Target, a radical SAM protein from Thermodesulfobacteriota (possibly a single domain of it): MRPIYSSETIQIDITNHCFMSCLYCSRYNRHIRPDQRRHMTVEQFKTALDTLRIWPGKIGIIGGEPLLHPDFEEMCSLLRARFNRNKLGLWTSGGKNFQTHLEMIDLTFGFIAYNEHNKEQLEKCKHQPLTVAISEVVPDEQLRNKLIDACWVQNTWCATINHFGAYFCEVAGAQDALLNEGINAWPVEHGWWKKAPVQFQDQVKALCNNCGMAIPMERELIKTKTEKFSPLLLEQFRKKGLIKVAESDVEVFDHQFTKEEIIENSRMWTPGNYRGDRSDDYAAPEGLGLTIPISD

Starting binder, an 84-residue minibinder: GVTLEFLVELSDGGVTVEPLTDESLLTASQRKILSEVFRPIILAAFQDEFDDAFLESLRRKFGAKIELTESNGRRRYVIEVEVP

The site has two parts. Binder strand 2 pairs with a target strand, through backbone hydrogen bonds from V15 to target Y114 and from V17 to target I112. Alongside, binder helix 1 lays F38, I42 and F46 over a largely hydrophobic patch of target F98, L102, I112 and Y114. Salt bridges join binder R39 to target D106 and binder E23 to target R85.

All structures and binding changes here come from a computational model, not from measurement. Each design is made from, and compared with, the best one so far, called the parent.

## Design 1: F38Y

The F38Y variant is predicted to bind less strongly than the parent. F38, on helix 1, rests against target I112. The variant cannot be placed reliably on the target, so its contacts are unknown. My guess is that the added hydroxyl is costly to bury beside an aliphatic side chain.

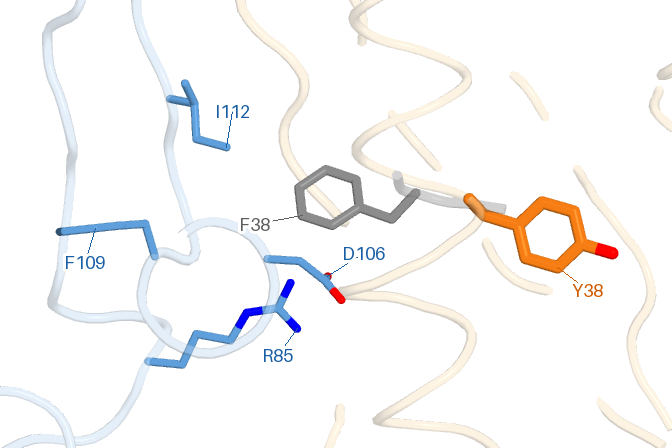
F38Y laid onto the parent's pose, with the old side chain gray, the new one orange, and target R85, D106, F109 and I112 blue. In every panel, a dashed line is a polar contact in that particular model; some don't hold up in repeat predictions, and the text doesn't count them.

## Design 2: V17Y+E18Y

V17Y+E18Y weakens predicted affinity. Both positions lie in strand 2, where V17 bonds to the backbone of target I112 and E18 leans on target F111. No dependable complex emerges. Tyrosine can make the same backbone bonds, so I suspect the bulk of the rings, though either replacement could be responsible.

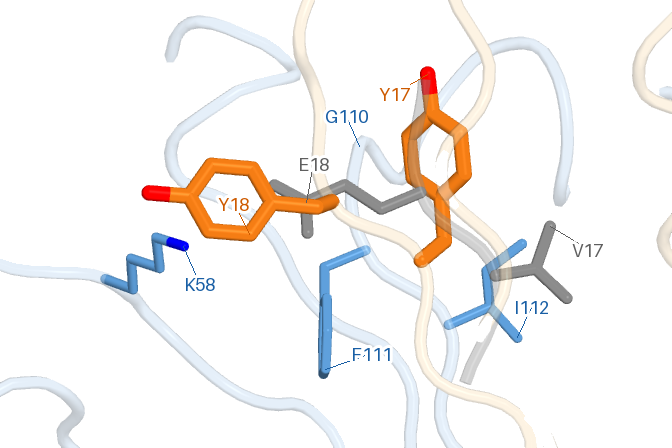
V17Y+E18Y laid onto the parent's pose, near target K58, G110, F111 and I112.

## Design 3: F46L

The modelled complex with F46L is less tight than the parent's. On helix 1, the F46 ring sits among target G94, F98, I112, A113 and Y114. With leucine the binding mode becomes uncertain. It is hydrophobic too, but smaller and branched, and may fit this surface poorly.

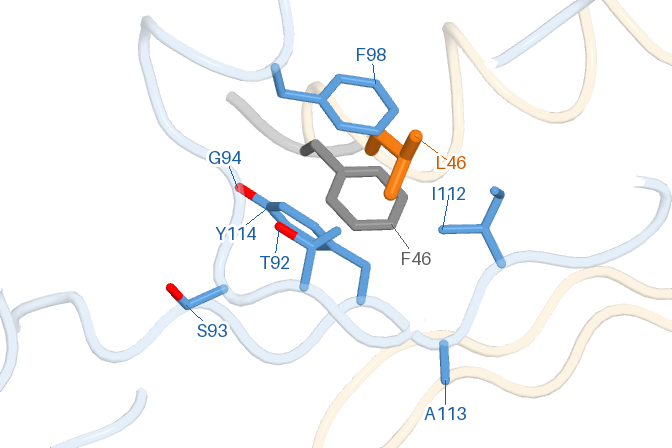
F46L among target G94, F98, I112, A113 and Y114.

## Design 4: D12E+E18Y+F46M

D12E+E18Y+F46M makes for a worse binder in the prediction. In the parent, loop residue D12 touches target K124, E18 meets target F111, and F46 occupies the patch by target F98. The variant has no trustworthy placement, and this design alone cannot apportion the loss.

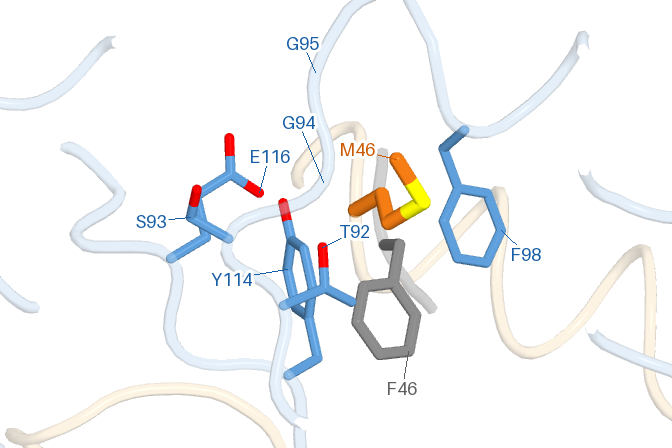
F46M with target G94, G95, F98, Y114 and E116.

## Design 5: F46M

I'd call F46M alone a loser for predicted binding. The ring's contacts around target F98 and Y114 give way to an unsettled pose. As with leucine, hydrophobicity appears insufficient here. This replacement could account for design 4, although that does not clear its companions.

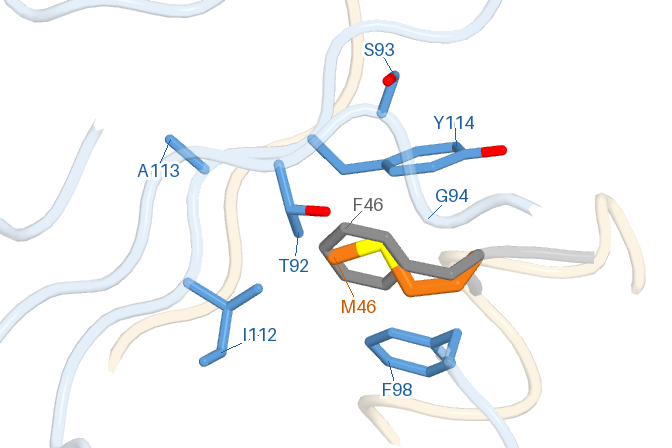
F46M beside target G94, F98, I112 and Y114.

## Design 6: V17Y+F38R+F46M

The V17Y+F38R+F46M variant is expected to bind less strongly than the parent. V17 and F38 both meet target I112, and arginine would bring a charge to that nonpolar spot. But the model offers no firm arrangement, and F46M is already unfavorable alone, so we learn little about the other two.

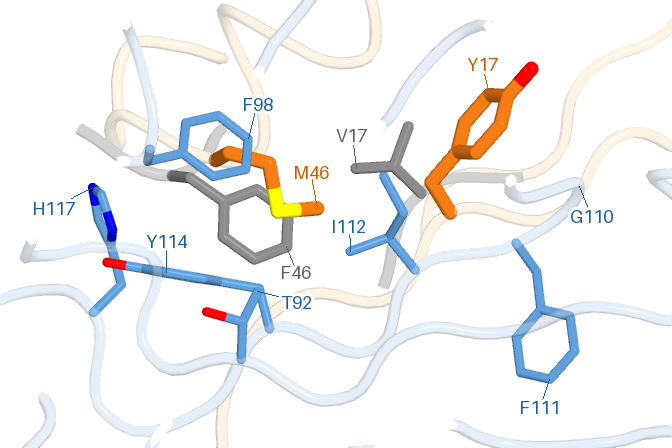
V17Y and F46M with target F98, F111, I112 and Y114.

## Design 7: L34M+R39L

L34M+R39L lowers computed affinity. On helix 1, L34 only grazes target R85, whereas R39 lies along target L102 and E103 and pairs with D106. The variant's position is unresolved. Leucine cannot form that salt bridge, which makes R39L my suspect, though it is not tested alone.

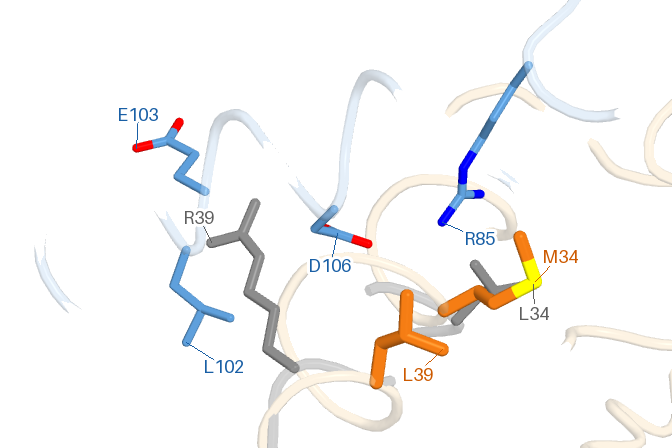
L34M+R39L laid onto the parent's pose, near target R85, L102, E103 and D106.

## Design 8: F46Q+R74K

The complex with F46Q+R74K is predicted to be far tighter, and this design becomes the parent. Q46 still touches target F98 and Y114, and adds a hydrogen bond to the backbone of target G95. On strand 4, R74 only brushes target D280, and K74 has no consistent partner.

The surrounding contacts shift too. Binder I42 gains a backbone hydrogen bond to target Y114, and binder A45 settles against that ring. Binder D12, G13 and F38 lose their contacts with target K124, G276 and I112, respectively.

A plausible reading is that the target's glycine loop offers backbone polar groups that an amide can satisfy and phenylalanine, leucine and methionine cannot. Still, the gain belongs to the pair of replacements.

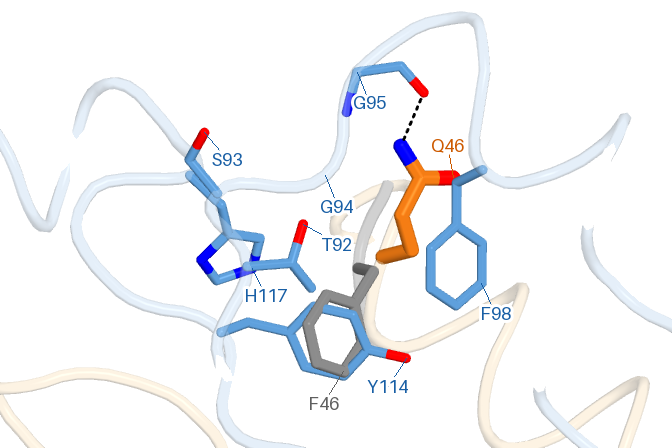
F46Q with target G94, G95, F98, Y114 and H117.

## Design 9: T16I+L43M+A45Y

T16I+L43M+A45Y makes for a far worse predicted binder. In the parent, strand residue T16 lies against target F111 and A113. On the helix, L43 meets target Q99 and L102, while A45 touches target Y114 and makes a backbone hydrogen bond to target H117. The variant finds no convincing fit. Tyrosine might crowd the space alanine occupies, but any of the three could be at fault.

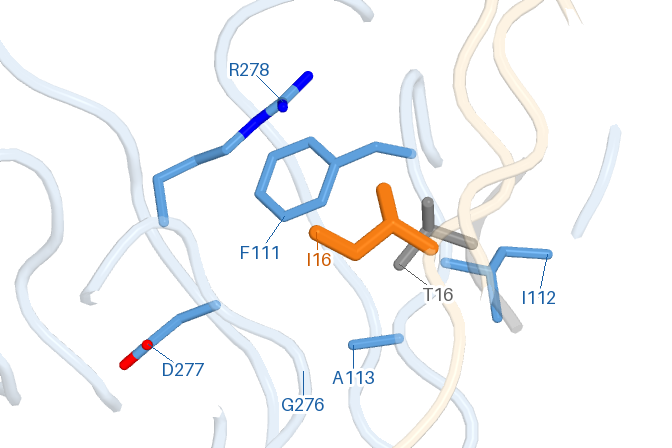
T16I near target F111, A113 and G276.

## Design 10: G13S+V15R+Q46M

I'd call G13S+V15R+Q46M a heavy loser for modelled binding. Loop residue G13 skims target Y114, N115 and N273, V15 pairs with target Y114, and Q46 bonds to target G95. The new contacts cannot be read reliably. Serine could restrict the loop, arginine adds bulk and charge, and methionine lacks the amide for that hydrogen bond.

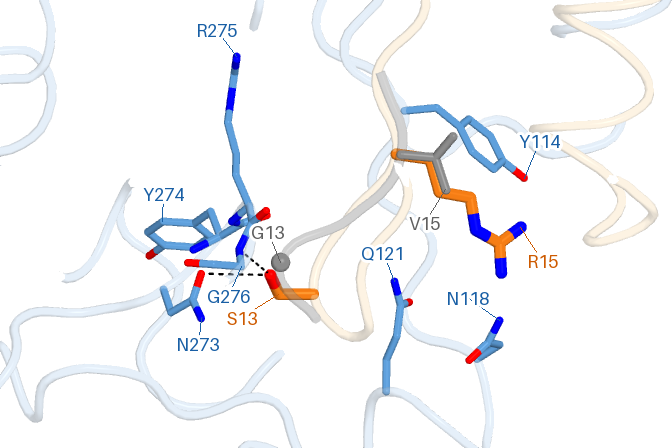
G13S and V15R with target Y114, Q121, N273 and G276.

## Design 11: V15R+Q46M

The V15R+Q46M variant is computed to bind far less strongly than the parent. Its placement is again uncertain, so the loss does not require G13S. Either arginine disturbs the contact with target Y114 or the bond to target G95 is missed. Methionine's earlier showing at 46 inclines me to the second.

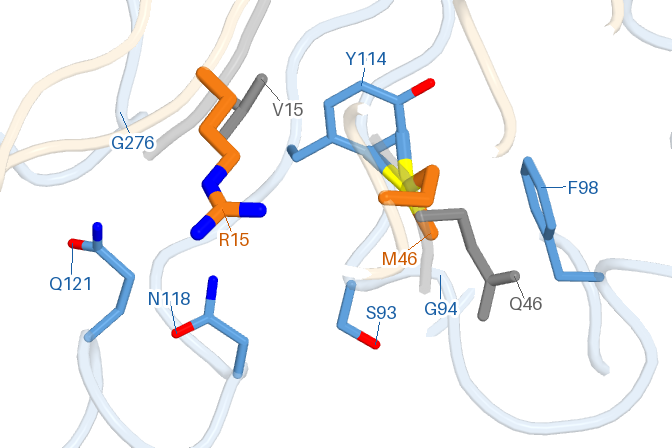
V15R+Q46M with target G94, F98, Y114 and Q121.

## Design 12: A45V

A45V improves predicted affinity and is carried forward. Valine keeps the contact with target Y114, though the backbone bond to target H117 goes. Next door, binder Q46 leaves target Y114, and now touches target G94 and bonds to its backbone. A modest increase in bulk may cover the ring better and nudge the glutamine toward the loop.

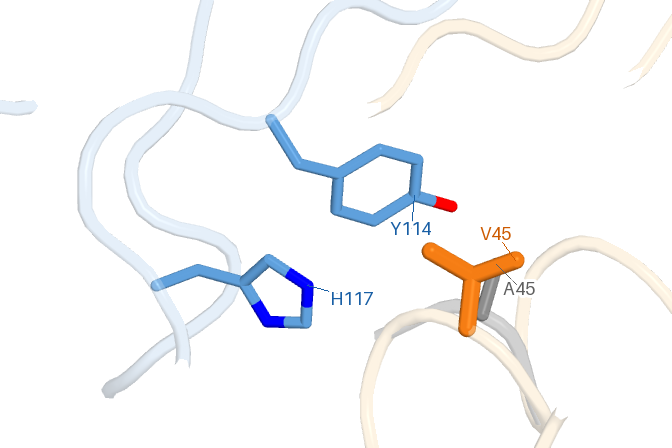
A45V beside target Y114 and H117.

## Design 13: V15R+P19V+L43E

The modelled complex with V15R+P19V+L43E is far tighter, and all three pass into the new parent. R15 keeps valine's backbone pairing and contact with target Y114, and adds a salt bridge to target E116. E43 touches target Q99 and L102 just as leucine does, so its contacts explain little.

P19 simply rests on target G110. V19 also pairs with that residue's backbone, touches target R85 and makes a backbone hydrogen bond to target N86. Proline has no backbone NH, so replacing it plausibly extends the strand pairing. Binder T21 and E23 also gain backbone bonds to target N86, and Q46 regains target Y114.

Arginine is evidently tolerated at 15 in this setting, which adds to the suspicion of Q46M in design 11.

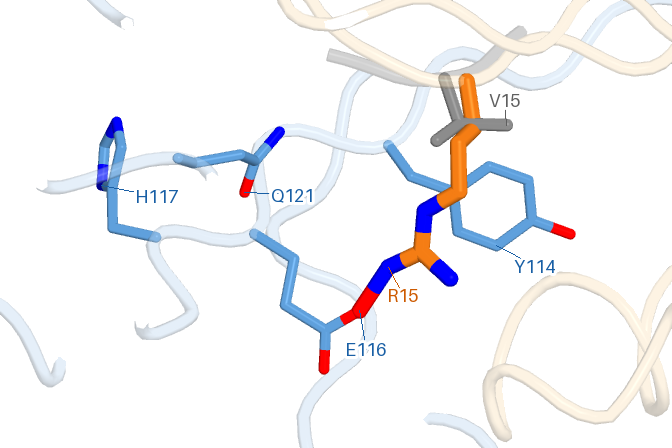
V15R with target Y114, E116, H117 and Q121.

## Design 14: R15L

R15L makes for an essentially unchanged binder in the prediction, and the parent stays. Leucine loses the salt bridge to target E116, keeps the backbone pairing and contact with target Y114, and reaches target H117 and Q121. Binder Q46 gains a backbone bond to H117. Either these compensate, or the salt bridge is worth little.

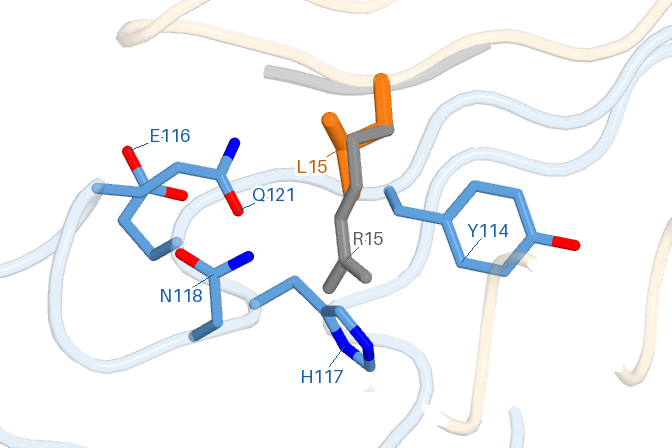
R15L with target Y114, E116, H117 and Q121.

## Design 15: R15V

I'd call R15V about neutral for predicted binding, so R15 is retained. Valine holds target Y114 as before, without the salt bridge. Binder V45 and Q46 gain backbone bonds to target H117, D48 bonds to target N118, and E43 loses target Q99. This reversion implies that P19V+L43E supplies the gain in design 13, though it does not separate the two.

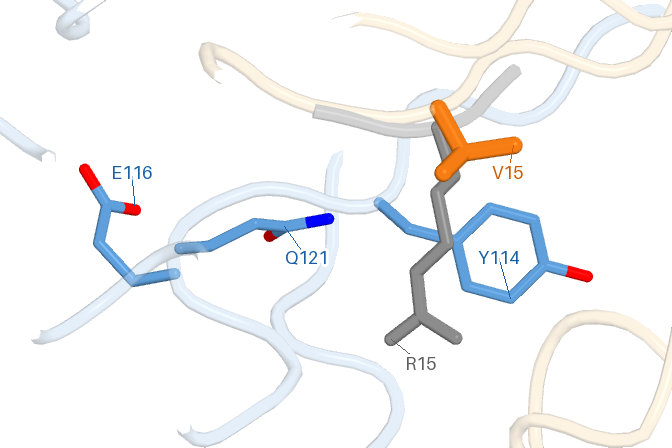
R15V with target Y114, E116 and Q121.

## The resulting binder

The best overall is design 13, carrying V15R+P19V+L43E+A45V+F46Q+R74K and predicted to bind far better than the start.

Its sequence: GVTLEFLVELSDGGRTVEVLTDESLLTASQRKILSEVFRPIIEAVQQDEFDDAFLESLRRKFGAKIELTESNGKRRYVIEVEVP

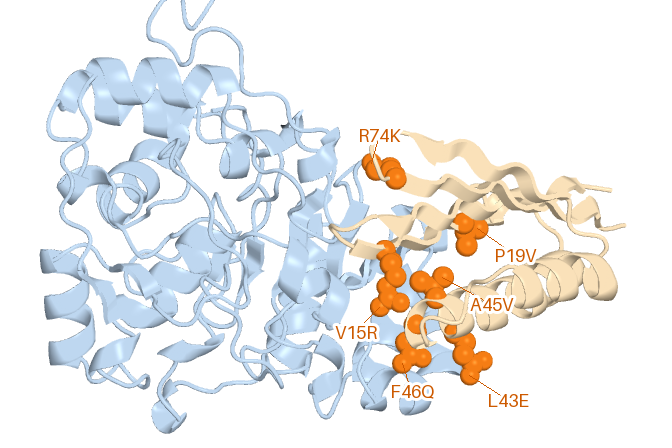
The whole final complex, with the target pale blue, the binder pale orange, and side chains that differ from the start as orange spheres.

The predictions favor a binder strand that pairs with target G110, I112 and Y114 through positions 19, 17 and 15. Position 15 accepts valine, leucine or arginine, so its backbone seems to matter more than its charge. Valine at 19 is favored over proline, at least together with glutamate at 43.

On the helix, they favor valine at 45 against target Y114, and glutamine at 46, which in the final model hydrogen bonds to target G94 and Q99 while touching F98 and Y114. Its benefit is seen only alongside K74, which ends up in a salt bridge with target D281. The best design also retains hydrophobic I42 against target L102 and I112, and the salt bridges from R39 to target D106 and from E23 to target R85.

The clearest things to avoid are leucine or methionine at 46 and tyrosine at 38. Tyrosines at 17, 18 or 45 and the loss of R39 also look unfavorable, but that evidence comes only from combined replacements.